# Nanobody variants against a DUF86 domain-containing protein

The target is a DUF86 domain-containing protein from Paenibacillaceae.

Target sequence: MKKIDVNKTLEEIDGEVWDDPGKTTKLIRTCHELRKVPLKDLTADNLRLMIGQKLNLEHLVPLALGILAKDPFVETQFYRGDLLAYVLKNTNEEFWNQHHDLYLELDEVMSVVKQTFEELSPLLNHFNPYQIE

Starting nanobody, numbered sequentially along the chain: QVQLVESGGGLVQPGGSLRLSCAASGFIFSIEIMGWYRQAPGKQRELVARFVDNGGTYYADSVKGRFTISGDNAKNTVYLQMNSLKPEDTAVYYCNALEVLPGNGYVWERYWGQGTQVTVSS

Here is the predicted structure of the unmutated complex.
């Protein structure tokens, strides 16, 4: 993988400046605004939002993988693990085949996730709520 | 540039124990994730164990209950205690570290040691 200079914005990296979106949704306006934010200042929620729109995946997925390496179950706006879920839902085999080094990082993250579920699933499947007073 | 220095490999009989050490040195900004991979002849390198600062541990199924990873975050050092060693544990063991947002303007840096040979044989 090429190293990405996190002091730069997405506009600076890809050389595209988007036209003013005019009157539109907050989601679309936020995406336009986030293209002008240095990568190092993007939050996990910013990444989830942009990845959800399939924007700049080759630049934003690496940032998300760094966060997920520390905690695959990080919660942004919705639930524990939502950032990971958005990465998985918004990428495909073609993306990962073009980015083998990123896939190796994802594979390590997923190994941790698989271990967690393998240990918890039988306990969850047999859990019968206690009566507590 | 971070350098990883491994130690503790060697020859041991089945059922024996070894303790691997790996220390990170050089210009260090932040190392939060360290671990061990291994590669046996003719096989792919595999993740063995992983330690996250203030986080959890990971163990490959083949070593659970026998290997223990631990760390000294103040020294950027990780240890792998290997007990009940088996011939199939024979491999070169590679220390590994991930530095996220290393302060040089990049997203992350992954560092590898040169490897230490572990041989389990009668």
């Amino acid at each position: 993988m090429k190293k990405i200079d996190v002091n730069k914005t997405l506009e600076e990296i890809d050389g595209e400046v988007w036209d003013d979106p005019g009157k539109t949704t907050k989601l679309i306006r936020t995406c336009h605004e986030l293209r002008k934010v240095p990568l190092k200042d993007l939050t996990a929620d910013n990444l989830r939002l942009m990845i959800g729109q399939k924007l700049n995946l080759e630049h934003l997925v690496p940032l998300a993988l760094g966060i997920l390496a520390k905690d695959p179950f990080v919660e942004t706006q919705f639930y524990r693990g939502d950032l990971l879920a958005y990465v998985l839902k918004n990428t495909n085999e073609e993306f990962w085949n073009q980015h083998h080094d990123l896939y190796l990082e994802l594979d390590e993250v997923m190994s941790v996730v698989k271990q967690t579920f393998e240990e918890l699933s039988p306990l969850l499947n047999h859990f019968n709520p206690y009566q507590i007073e | 540039q971070v350098q990883l220095v491994e130690s503790g490999g060697g020859l041991v009989q089945p059922g024996g124990s070894l303790r691997l050490s790996c220390a990170a040195s050089g210009f260090i900004f932040s190392i939060e994730i360290m671990g061990w991979y291994r590669q046996a002849p003719g096989k792919q390198r595999e993740l063995v164990a992983r330690f996250v600062d203030n986080g959890g541990t990971y163990y490959a199924d083949s070593v659970k209950g026998r290997f223990t990873i631990s760390g000294d975050n103040a020294k950027n050092t990780v240890y792998l205690q290997m007990n009940s060693l088996k011939p199939e544990d024979t491999a070169v063991y590679y220390c590994n570290a991930l530095e996220v947002l290393p302060g040089n303007g990049y997203v992350w840096e992954r560092y590898w040691g040169q490897g230490t040979q572990v041989t389990v044989s009668s």

All structures and effects on binding are presumably reasonable guesses from computation, not measurements.

## CDR1, CDR2 and the target's K70 region

The first variant combines I33V and Y58N. Binder I33 rests against target A69 and K70, and binder Y58 lies across target S111, V112 and Q115. With the starting sequence as the baseline, the pair sharply lowers predicted affinity. The variant cannot be placed reliably on the target. Both side chains shrink, so lost nonpolar coverage at either site may be responsible.

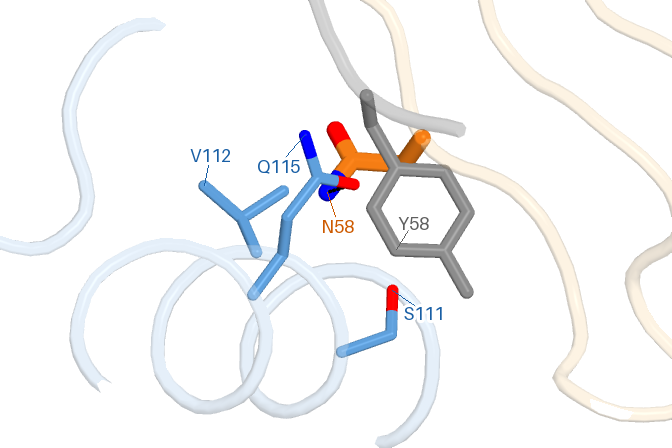
Y58N near target S111, V112 and Q115, with the old side chain in gray, the new one in orange and target residues in blue. In every panel, a dashed line is a polar contact in that particular model; the text follows the consensus of the predictions, so the two can differ.

Next come E32Q and V52A. Binder E32 forms a salt bridge with target K70, while V52 only grazes target A69 and K70. Together, the mutations strengthen modelled binding, and this becomes the parent sequence. Q32 still touches K70 without the charge pairing, and A52 has no lasting contact. Binder Y37, W108 and R110 gain packing against target L104, G66 and E105, respectively, while binder I33 and V100 lose contacts. A small resettling may outweigh the lost salt bridge.

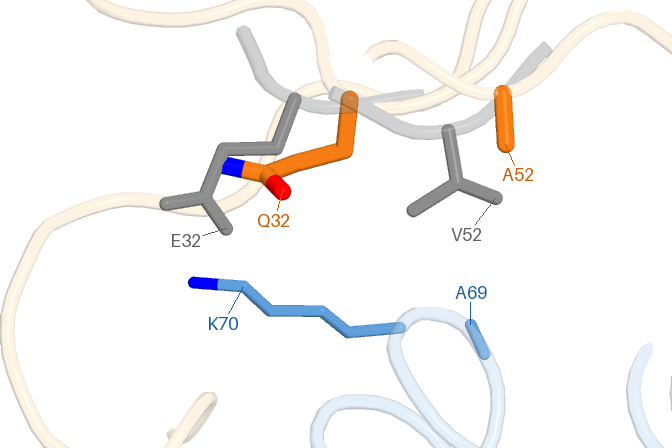
E32Q and V52A beside target A69 and K70.

Y59H and V100I follow. Binder Y59 hydrogen-bonds through its backbone to target Q115, and V100 now has no stable contact. Against the parent sequence, this variant wins on predicted affinity, and both mutations carry forward. H59 keeps the backbone bond, and I100 reaches target K70. The longer side chain may suit the lysine's hydrocarbon stem, though neither mutation is tested alone.

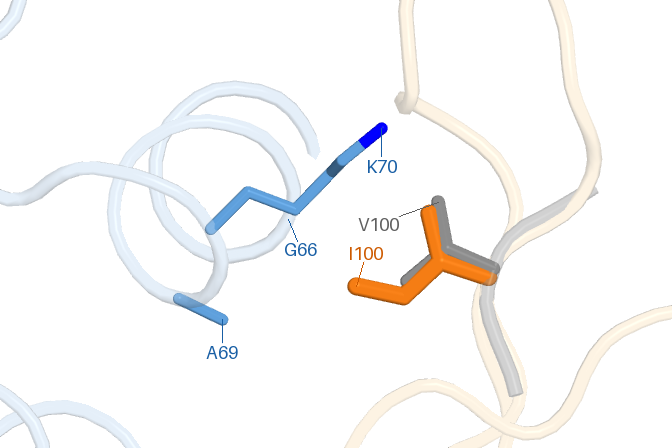
V100I near target G66, A69 and K70.

## The CDR3 loop

The next variant pairs I28T with V107M. Binder I28 makes no regular contact with the target, and V107 sits against target V6. The change seems to hurt predicted binding badly, so the parent sequence stays. No dependable binding arrangement emerges. Flexible methionine may support the loop less well than branched valine, but an indirect effect of I28T is also possible.

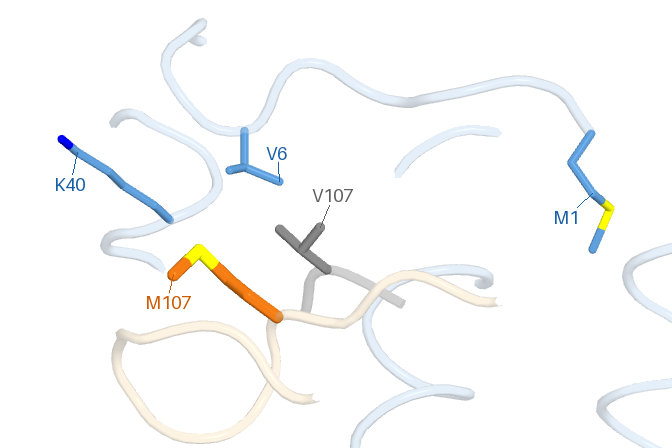
V107M near target M1, V6 and K40.

G105A and V107F alter the same loop. Binder G105 brushes target L63, G66 and I67, while V107 meets target V6. The computed verdict is a greatly impaired binder, which is dropped. Its position on the target is uncertain. Added bulk may crowd the loop, or the turn may need glycine's backbone freedom.

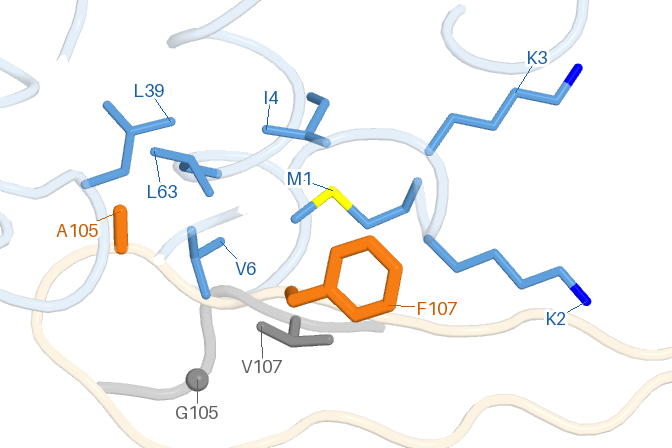
G105A and V107F, overlaid on the earlier design's pose, near target M1, K3, V6, L39 and L63.

P102E replaces a binder proline that has no consistent target contact. The mutation is expected to strengthen the complex, and it joins the parent sequence. E102 only skims target V6, and binder Q32 loses its contact with target K70. These contacts do not explain the gain, although removing proline might let the loop settle more comfortably.

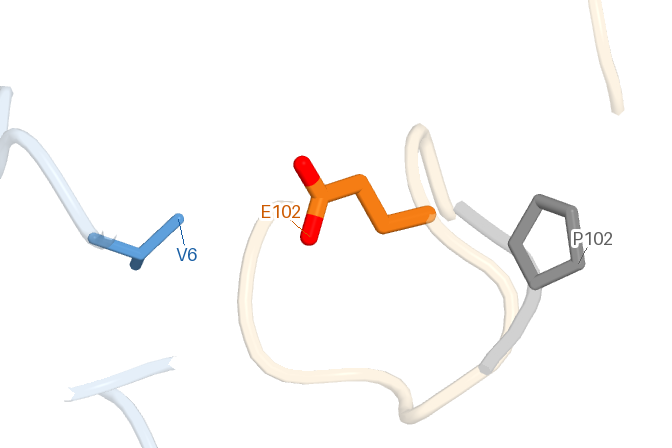
P102E beside target V6.

Y58L and Y106I replace two binder tyrosines. Y58 covers target S111, V112 and Q115. Y106 now nestles among target L39, L42, L47, L63 and I67 and hydrogen-bonds to the L42 backbone. The pair keeps predicted affinity near baseline and is not carried forward. L58 retains the same partners, while I106 keeps only L63 and I67. Binder I33, Y37 and H59 also lose contacts. The tie is not explained by these losses, but suggests that aliphatic side chains can serve at both positions.

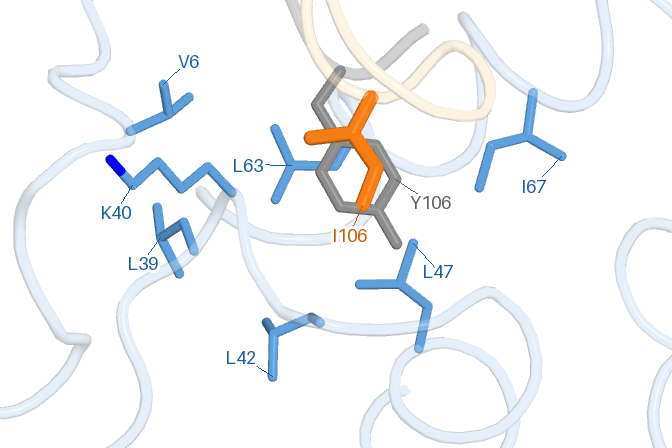
Y106I among target L39, L42, L47, L63 and I67.

W108I changes the binder tryptophan that touches target M1, G66, L102 and E105 and hydrogen-bonds to the target P62 backbone. Its predicted effect is to weaken binding greatly, and the parent sequence stands. The variant finds no well-defined placement. Isoleucine has neither the broad ring nor its NH donor, so this single mutation suggests that tryptophan anchors the loop.

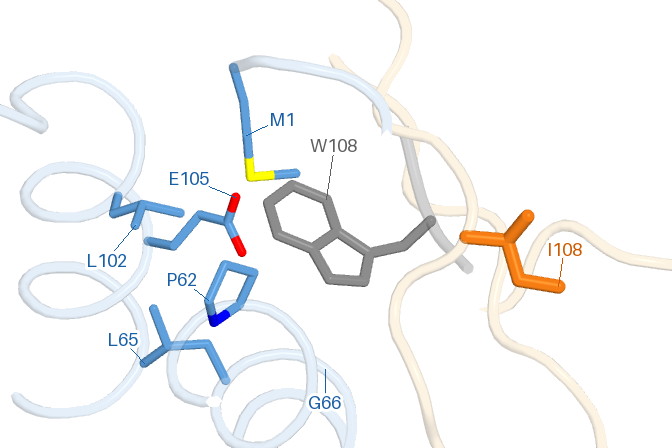
W108I near target M1, P62, L65, G66, L102 and E105.

## The target's A69 region and leucine-rich patch

The following variant carries I33T and Y106F. Binder I33 contacts target A69, and Y106 occupies the target's leucine-rich patch, bonded to the L42 backbone. Against the parent sequence, it loses on predicted affinity and is set aside. F106 keeps the nonpolar contacts and adds target K40, but cannot make the hydrogen bond. T33 loses A69, and binder R50 gives up its A69 bond and some packing, while new contacts form nearby. Either the missing hydroxyl or the rearrangement around R50 could explain the decline.

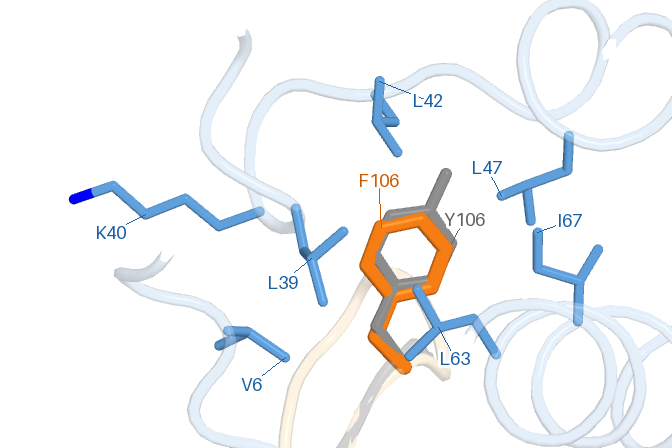
Y106F among target L39, K40, L42, L47, L63 and I67.

S30R changes a binder serine with no sustained target contact. It seems to do little to predicted binding, and the parent sequence keeps serine. R30 also stays clear of the target, although binder Q32 regains target K70. The added charge probably has no partner within reach.

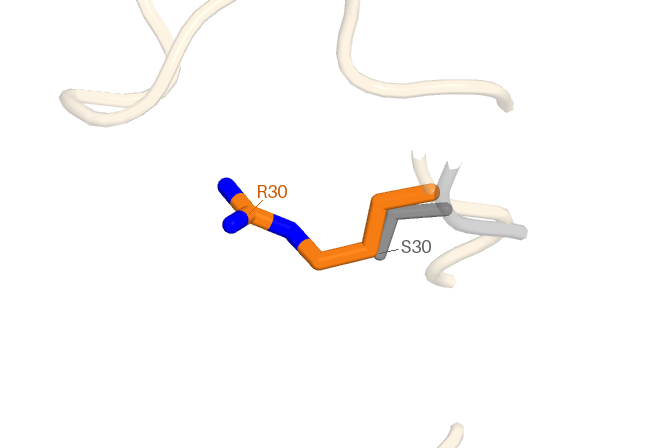
S30R, with no target residue close enough to be drawn.

R50M changes the binder arginine that forms a salt bridge with target E108, lies against E108 and V112, and hydrogen-bonds to the target A69 backbone. The predicted verdict is a severely impaired binder, and it is discarded. No trustworthy pose remains. Methionine offers a long nonpolar chain but no charge or donor, so arginine's polar interactions are probably what this site needs.

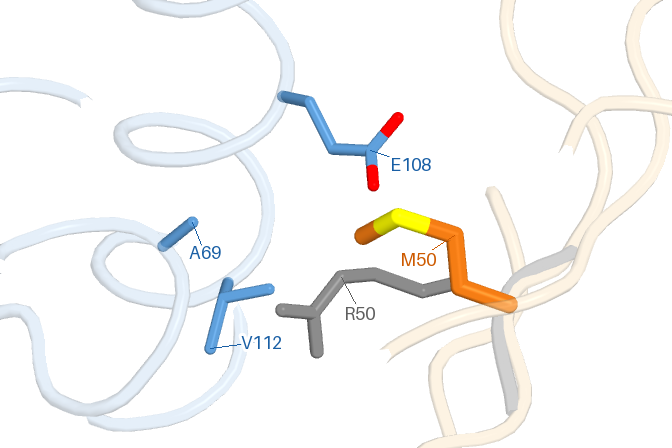
R50M, overlaid on the earlier design's pose, near target A69, E108 and V112.

## The CDR3 tip

G105R and Y106I change neighboring binder residues. G105 lightly touches target L63, G66 and I67, and Y106 fills the leucine-rich patch. The pair is expected to weaken the complex greatly and is not kept. The pose shifts, leaving both new residues in faint contact around target K3 and I4, and binder T57 loses its backbone bond to target Q115. Since Y106I appeared in an earlier tie, arginine at the glycine position is the likelier cause.

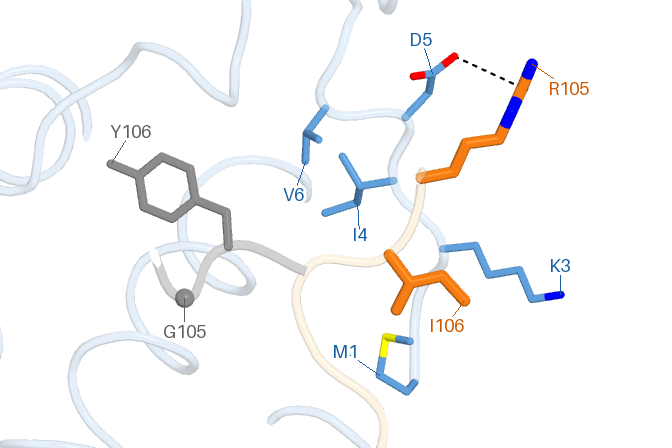
Y106I and G105R near target M1, K3, I4, D5 and V6, with the old binder overlaid on the new pose.

G103D and Y106W come next. Binder G103 just reaches target K70, while Y106 has its nonpolar contacts and its bond to target L42. Relative to the parent sequence, predicted affinity falls steeply, so neither mutation stays. D103 makes no lasting contact, even with K70. W106 remains in the patch and adds target T43, but loses target L39 and the hydrogen bond. The larger ring may fit poorly, or the loop may need glycine at 103.

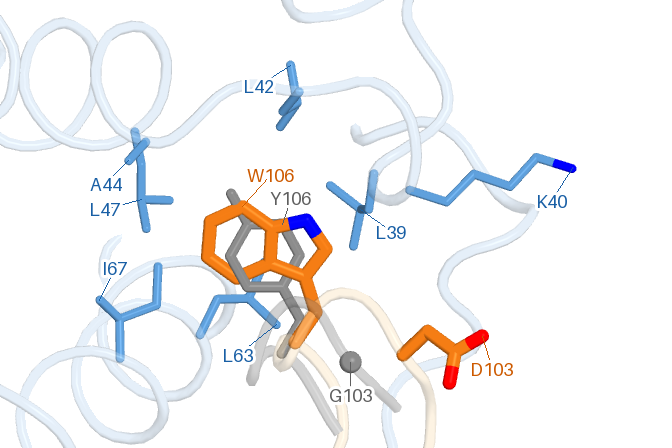
Y106W and G103D with target L39, L42, A44, L47, L63 and I67.

Y58F accompanies Y106R in the next variant. Binder Y58 spans target S111, V112 and Q115, and Y106 sits among the target leucines. Together they weaken modelled binding drastically, leaving the parent sequence unchanged. The complex has no reliable geometry. Position 58 accepted leucine in the earlier tie, so a charge in the nonpolar patch is the more plausible problem.

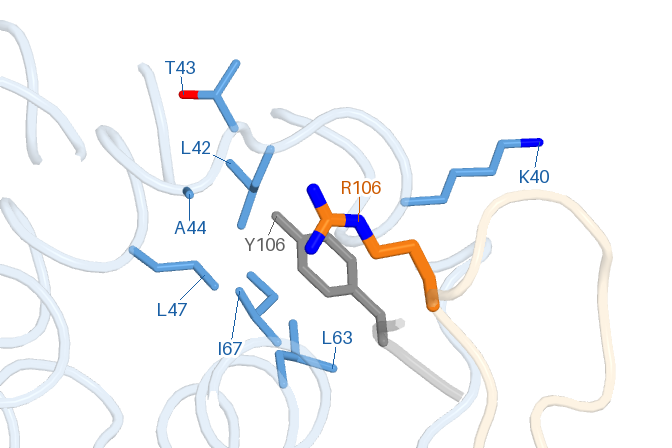
Y106R, overlaid on the earlier design's pose, near target K40, L42, L47, L63 and I67.

## The CDR3 flanks and target E105 and E108

W108F is paired with E109D. Binder W108 contacts target M1, G66, L102 and E105 and bonds to the P62 backbone, while E109 grazes target M1. This variant loses heavily on predicted affinity and is dropped. F108 stays in the site, touching target P62 and L65, but lacks the hydrogen bond and the L102 contact. D109 has no stable partner. Together with W108I, this suggests that an aromatic ring alone is insufficient, though E109D may contribute.

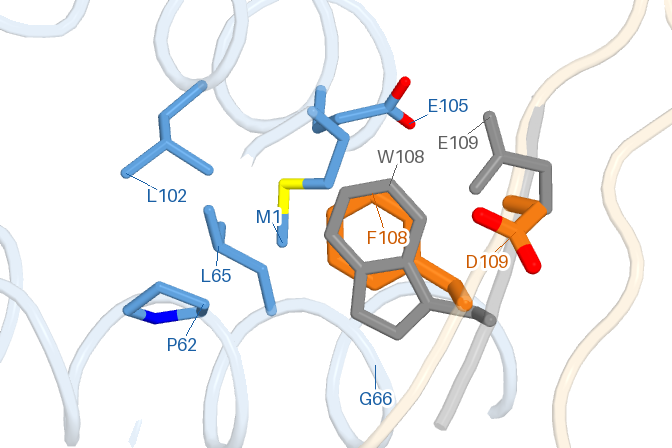
W108F and E109D near target M1, P62, L65, G66, L102 and E105.

N96K is combined with Y106R. Binder N96 has a marginal contact with target E108, and Y106 lies in the leucine-rich patch. The change seems to hurt modelled binding severely and is not retained. K96 forms salt bridges with target E105 and E108, but binder R110 loses its own to E108. R106 keeps the bond to target L42 and the L63 contact, and reaches target K40 and T43, while losing the other nonpolar partners. The new bridges may partly replace an existing one, without offsetting the poorer packing.

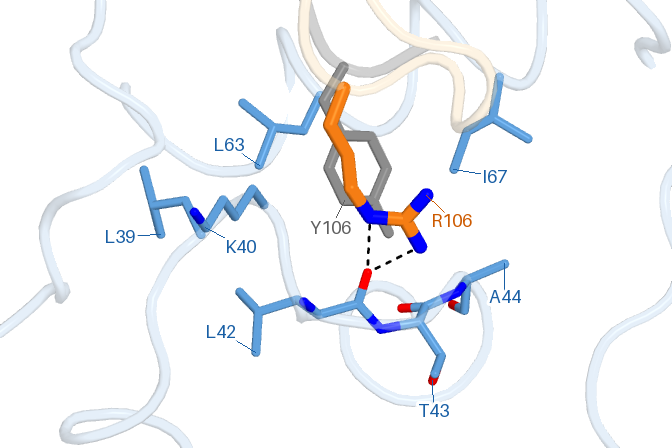
Y106R near target L39, K40, L42, T43, L63 and I67.

Another variant joins N96H and G105A. Binder N96 skims target E108, and G105 skims target L63, G66 and I67. The computed verdict is a much poorer binder, and the parent sequence remains. The pose shifts, with H96 weakly touching target E105 and E108 and A105 out of steady contact. Despite some new contacts, the bonds to target Q115 and L42 disappear. This again suggests a need for glycine at 105, although its replacement is never tested alone.

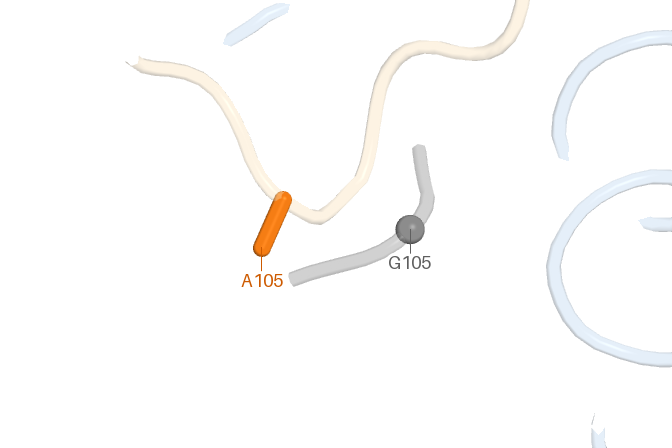
G105A, with the old binder overlaid on the new pose and no target residue close enough to be drawn.

Y106I is next paired with R110E. Binder Y106 occupies the leucine-rich patch, and R110 forms salt bridges with target E105 and E108. The mutations are expected to weaken the complex greatly, and neither is kept. No convincing placement is found. Given the earlier tie involving Y106I, repulsion between E110 and the target glutamates is the likelier explanation.

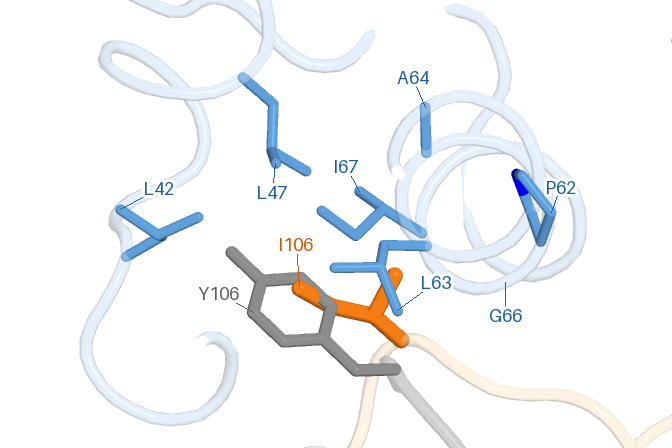
Y106I, overlaid on the earlier design's pose, near target L42, L47, P62, L63, G66 and I67.

## The whole interface

The best design carries E32Q, V52A, Y59H, V100I and P102E. It is predicted to bind far better than the start, with a confidently modelled interface.

Final sequence: QVQLVESGGGLVQPGGSLRLSCAASGFIFSIQIMGWYRQAPGKQRELVARFADNGGTYHADSVKGRFTISGDNAKNTVYLQMNSLKPEDTAVYYCNALEILEGNGYVWERYWGQGTQVTVSS

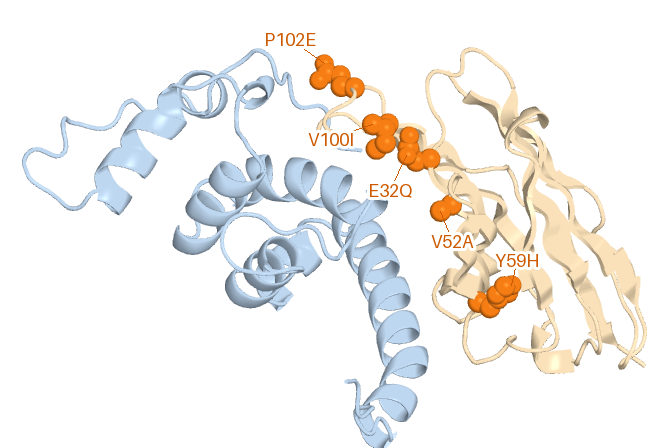
The final complex, with the target in pale blue, the binder in pale orange and side chains that differ from the start as orange spheres.

The predictions favor positive charge facing the target's acidic patch. Binder R50 pairs with target E108, and binder R110 with E105 and E108. They also favor tryptophan at binder 108, which combines broad packing with a hydrogen bond to the target P62 backbone. R50 and W108 have the clearest support, since each is replaced on its own.

At binder 106, tyrosine suits the target's leucine-rich patch and reaches the L42 backbone, though isoleucine is tolerated alongside Y58L. Binder 58 appears to need nonpolar bulk over target V112, next to the backbone bonds from binder T57 and H59 to target Q115. Paired mutations more tentatively favor keeping binder I33, G103, G105 and V107.

The predicted gains come from the margins of the interface and from CDR3 positions with little direct contact. The predictions argue against removing the charge at binder 50, reversing it at 110, shrinking W108, placing arginine at 106 or adding a side chain at 105.